User: The target is a transcriptional regulator from Bacilli.

Target sequence: MKQKQYAKIIREKRKALGWTQKELAEKIFSTQQAVARWENSVTEPNLESLTALSKALGVPVSHFLDEEMVEAEEDFLTLYRSLSPHDRERTIDYMKLLKKQESERNNFFTY

Starting minibinder: SAAERLEQDIAITESILAKAFNMFMRRLRRRADGSLGRRERRRVQRQIDTAYDIVSDAHRELAALEAQR

Expert: All structures and binding effects discussed here are computed, not measured.

User: Do the binder mutations A11→R and I54→T do anything to binding at all?

Expert: Yes, they strengthen predicted binding, and both carry forward. Position 11, on the first helix, has no lasting target contact before or after. On the second helix, the smaller, polar T54 gives up isoleucine's packing on target L47, while binder I12 moves from target G58 and P60 to V61. These contacts don't explain the gain.

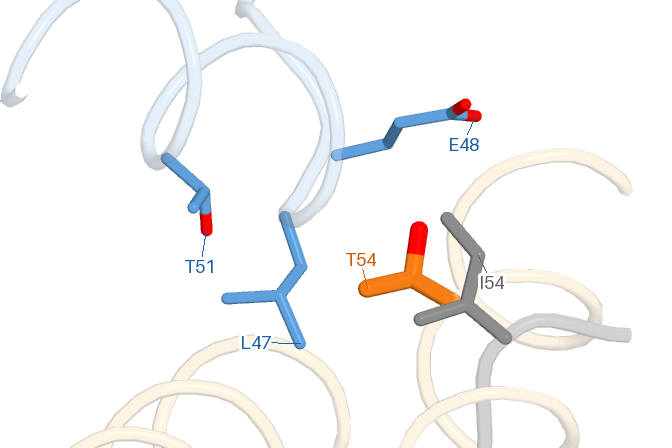
I54→T, with the old side chain gray, the new one orange, and target L47, E48 and T51 blue. These views use one predicted model apiece and draw its polar contacts as dashes; the text follows the consensus of the predictions, so the two can differ.

User: Is E14→M with R31→E and Y52→D a neutral change?

Expert: No, it's predicted to be very detrimental. Binder Y52 lies against target I92, M95, K96 and K99, whereas aspartate reaches only K99, forming a salt bridge. M14 loses the bridge to target R81, and E31 trades backbone hydrogen bonds for a like charge near target E102. The binder shifts, and any of these losses may contribute.

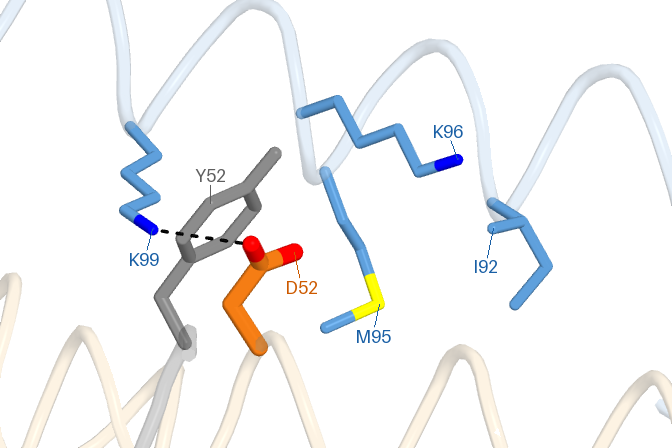
Y52→D beside target I92, M95, K96 and K99.

User: Briefly: E61→D plus L62→Y, and binding?

Expert: No real predicted effect, so neither is kept. Either acid at 61 only grazes the target around L47, and tyrosine at 62 rests on target Y80 as leucine does.

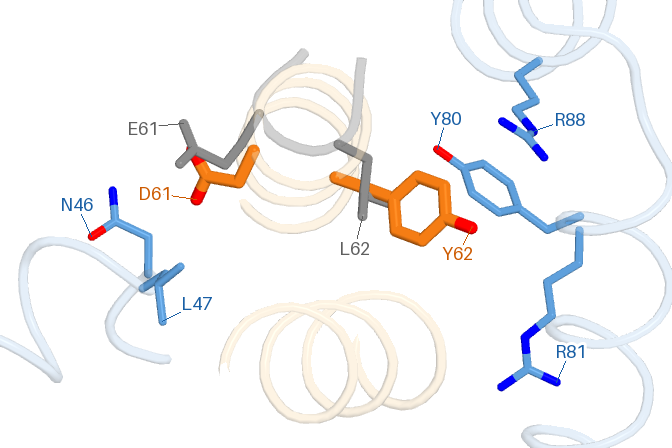
L62→Y and E61→D near target N46, L47 and Y80.

User: Do I16→Q, F21→L and Y52→F affect binding?

Expert: Yes, they weaken it in the model. Polar Q16 loses a hydrophobic contact with target L47. L21 and F52 retain their predecessors' partners, though with a smaller side chain and no hydroxyl, respectively. Binder K19 also loses its salt bridge to target E73, and no single mutation can be blamed.

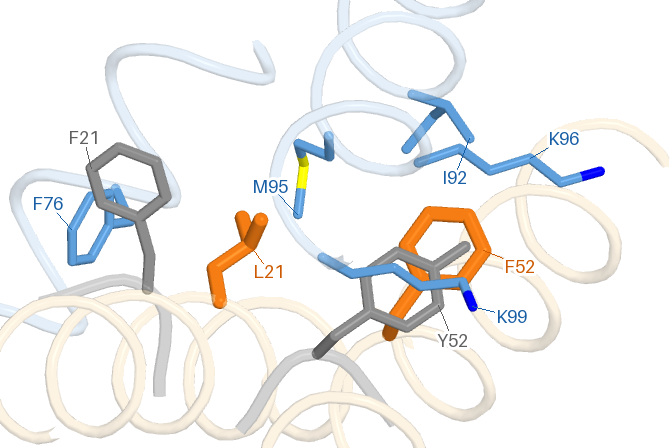
Y52→F and F21→L with target F76, I92, M95 and K99.

User: Is the mutant with Y52→R, E61→A and E66→S neutral for binding?

Expert: No, it's predicted to be far worse. It has no reliable placement on the target, so its contacts are unknown. Arginine at 52 might be repelled by target K96 and K99, and serine cannot replace E66's salt bridge to target R88.

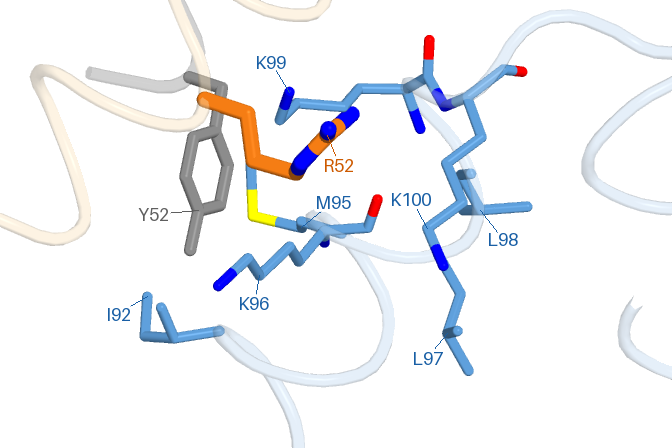
Y52→R, overlaid on the earlier design's pose, near target M95, K96 and K99.

User: In short, what do I12→M and H59→F do to binding?

Expert: They're expected to impair it. H59, on the binder's second helix, hydrogen-bonds to target Y80 and E89. Phenylalanine packs against target Y80, R88 and I92 but cannot make those bonds. M12 also loses isoleucine's contacts with target L47 and V61, and the binder moves.

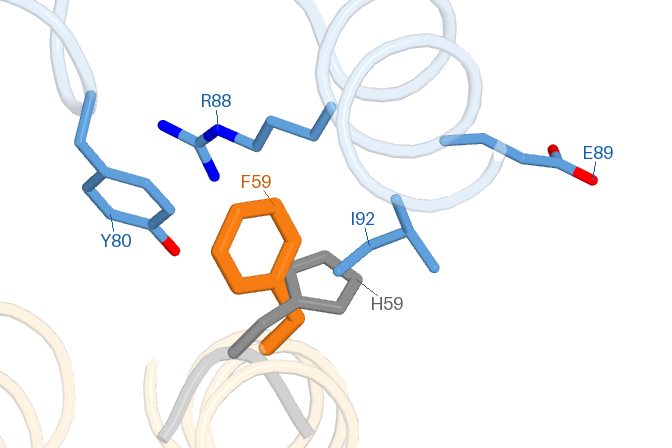
H59→F among target Y80, R88, E89 and I92.

User: Does D49→P with H59→R change binding at all?

Expert: Yes, predicted binding weakens sharply, and no dependable bound arrangement emerges. Proline removes the charge that pairs with target K99 and may disrupt the second helix, while arginine at 59 would bring positive charge near target R88. Either could be responsible.

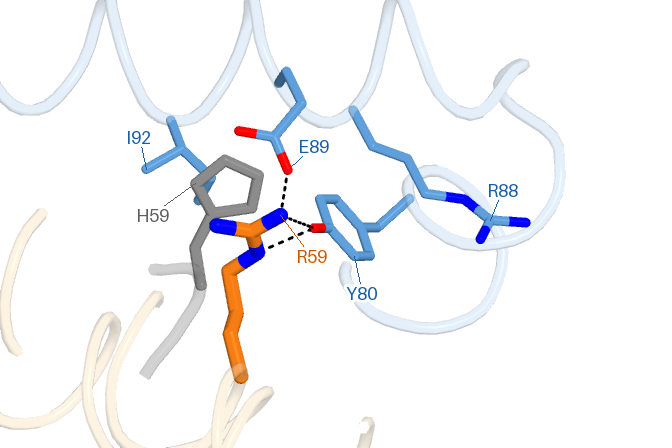
H59→R with target Y80, R88, E89 and I92.

User: Are E14→F, F24→I and D49→M neutral together?

Expert: No, they're computed to be detrimental. F14 and M49 pack against target R81 and K99, respectively, but lose the salt bridges to them. I24 merely brushes target M95, where phenylalanine covers M95 and K99. The pose changes, and the added packing apparently doesn't repay the losses.

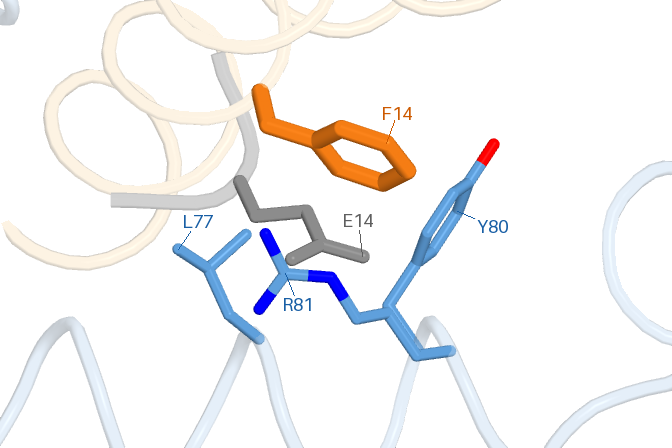
E14→F beside target L77, Y80 and R81.

User: Briefly: Q8→R and binding?

Expert: Essentially no predicted effect, so Q8 stays. Neither side chain holds a target contact from this spot early in the first helix. Binder T50 picks up target T43, without evident benefit.

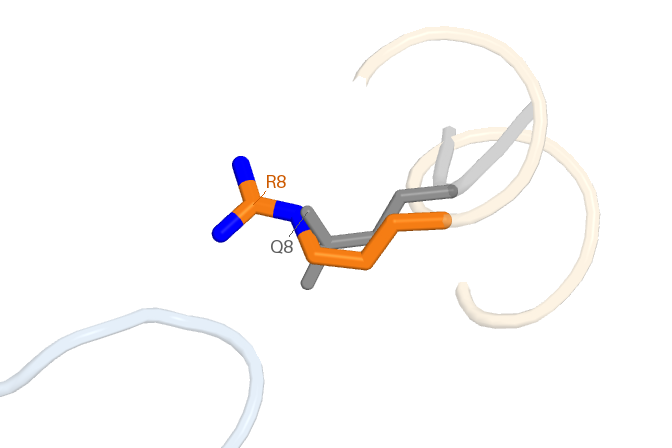
Q8→R, with no target residue near enough to draw.

User: Do E14→K and E61→Q do anything to binding?

Expert: Yes, they greatly weaken it in the prediction, leaving the binder's position uncertain. Binder E61 hardly meets the target, whereas E14 pairs with target R81. Charge reversal at 14 is therefore the likelier cause, though it isn't tested alone.

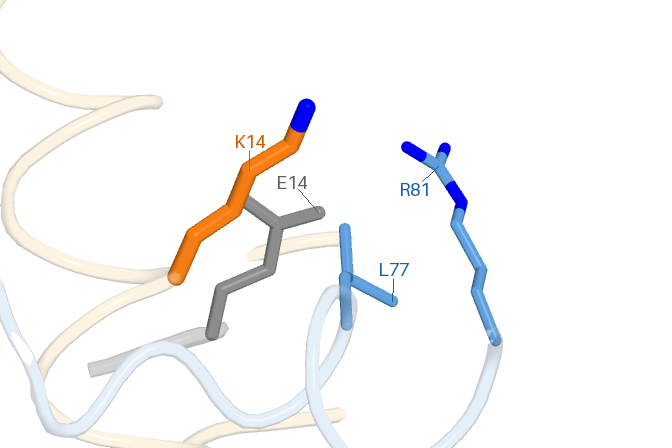
E14→K next to target L77 and R81.

User: Is combining I12→F, E14→Q and R31→Q neutral?

Expert: No, it's detrimental to modelled binding. Uncharged Q14 still touches target L77 but loses the bridge to R81. F12 keeps target V61 but not L47, and Q31 exchanges hydrogen bonds to the target backbone for packing on N106. This again fits a preference for an acid at 14.

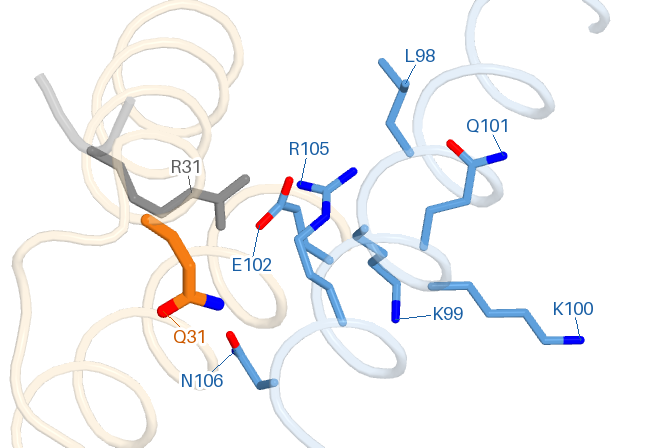
R31→Q near target L98, K99, K100 and N106.

User: How do F21→V and F24→Q affect binding?

Expert: They're predicted to impair it severely. V21 still meets target F76 and M95, but offers less surface. Q24 touches target M95 and hydrogen-bonds to its backbone, yet loses K99, and the binder repositions. This largely hydrophobic patch seems to prefer broad aromatic rings.

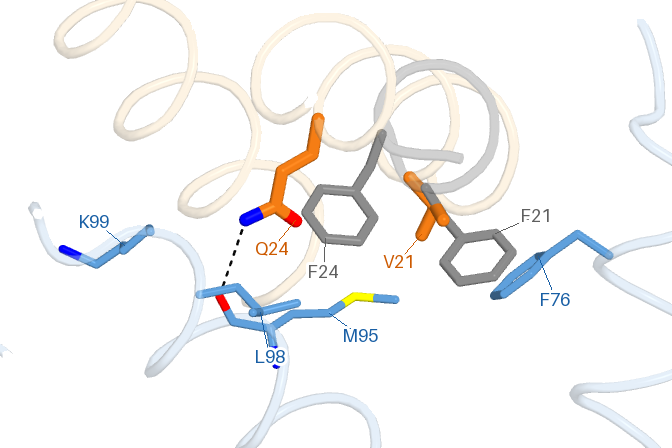
F24→Q and F21→V with target F76, M95 and K99.

User: Does S15→A make any difference to binding?

Expert: Not really, it's predicted to be neutral and isn't kept. Serine skims target L65 and M69, and the similarly small alanine settles against L65.

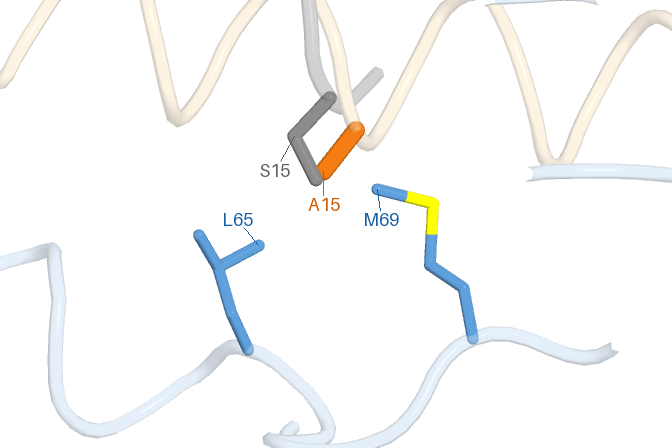
S15→A beside target L65 and M69.

User: Is R31→P neutral as far as binding goes?

Expert: No, it's predicted to be beneficial, and it joins the best design so far. Arginine hydrogen-bonds to the backbone of target L98, K99 and K100 but sits near positive R105, whereas proline makes no persistent contact. The binder shifts, with Q8 bonding to target G58's backbone and I12 meeting target S54 and G58. Relieved repulsion or the new seating may explain the gain.

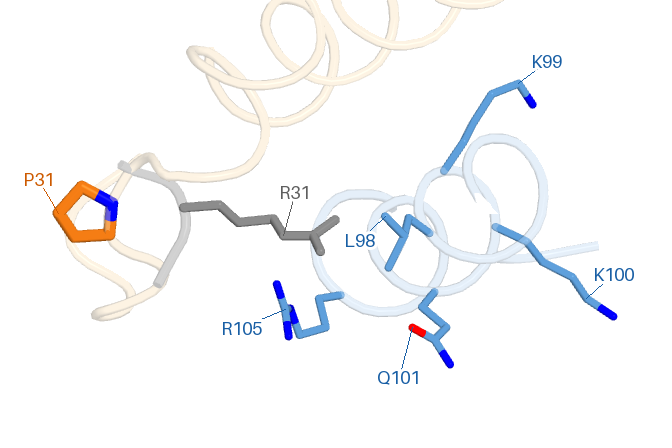
R31→P near target L98, K99, K100 and R105.

User: Briefly: I12→L, F21→V and L28→K, and binding?

Expert: A large predicted loss against the P31 design. L12 leaves target S54 and G58, K28 keeps target L98 but not E102, and V21 offers less bulk to target F76 and M95. As the pose moves, binder Q8 and S15 lose hydrogen bonds to the target backbone. Both mutants containing V21 fare much worse, though neither isolates it.

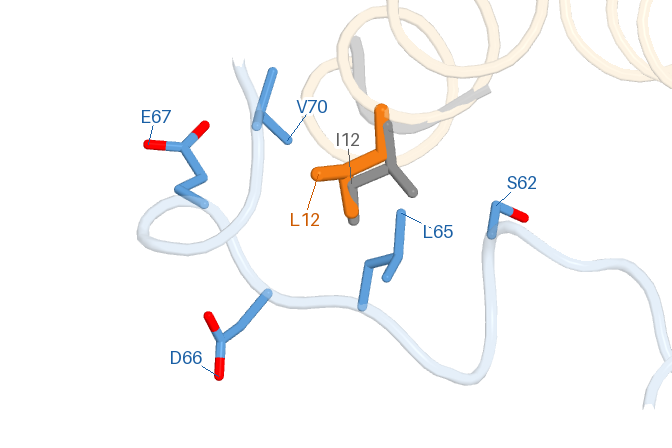
I12→L, with the old binder overlaid on the new pose, near target S62, L65, D66 and E67.

User: Do K19→Y, N22→L and P31→R do anything to binding?

Expert: Yes, they strengthen predicted binding, making this the best design so far. On the first helix, K19 touches only target V61, while tyrosine spreads across L47, L50, V61, L65 and M69. L22 gives up a hydrogen bond to target E73 but packs against M69, A72 and E73. R31 regains its backbone bonds and its proximity to target R105. Better hydrophobic coverage plausibly drives the gain, but the mutations aren't separated.

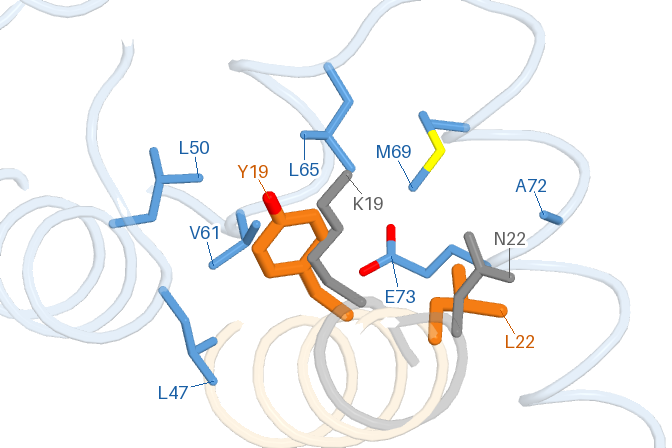
K19→Y and N22→L against target L47, L50, V61, L65, M69, A72 and E73.

User: Is A20→L with R31→Q a neutral change?

Expert: No, it's expected to be detrimental. Leucine adds target T51 to alanine's contact with L47, while Q31 loses the backbone bonds and binder S15 loses its packing on target V61. Since proline does well at 31 without those bonds, their loss may not be the whole explanation, and bulk at 20 could matter.

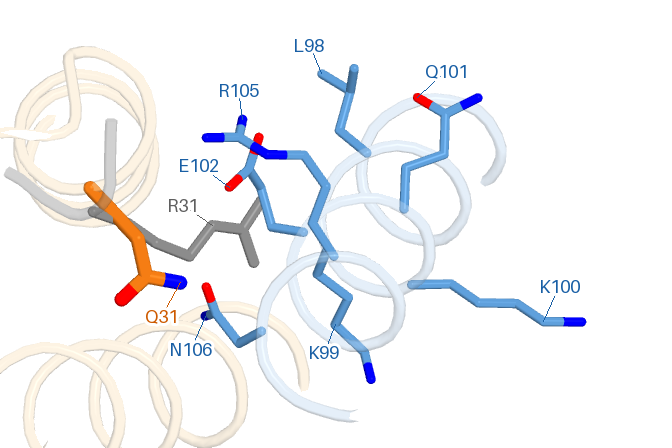
R31→Q with target L98, K99, K100, E102, R105 and N106.

User: In short, I16→M and binding?

Expert: No appreciable predicted effect, so I16 stays. Both hydrophobic side chains lie against target T51 and K55, and binder R26 loses its contact with target M69 at little apparent cost.

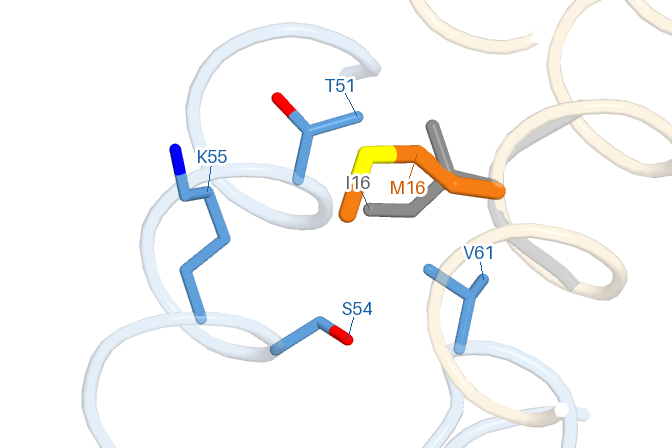
I16→M beside target T51 and K55.

User: Which design is best overall?

Expert: The one carrying A11→R, K19→Y, N22→L and I54→T, with arginine restored at 31. Its predicted binding is far better than the starting design's.

Final sequence: SAAERLEQDIRITESILAYAFLMFMRRLRRRADGSLGRRERRRVQRQIDTAYDTVSDAHRELAALEAQR

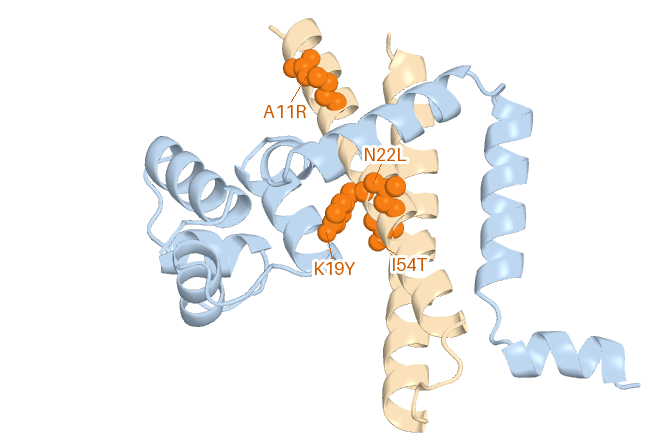
The final complex, with the target pale blue, the binder pale orange, and side chains that differ from the start as orange spheres.

User: What does this target want from a binder?

Expert: The predictions favor broad hydrophobic packing: binder Y19 and L22 on the target surface spanning L47, V61, M69 and A72, and aromatic rings at 21, 24 and 52 around target M95. They also favor acids at 14 and 49, facing target R81 and K99, and histidine at 59 to hydrogen-bond with target Y80 and E89.

Binder positions 8, 15, 16, 61 and 62 tolerate some substitution, and 31 can do without its hydrogen bonds. The predictions argue against shrinking the aromatic residues, removing those acids, placing proline at 49, or putting positive charge at 14, 52 or 59, near the target's own basic residues. Most of these preferences are inferred from mutations made together, so each position's share remains uncertain.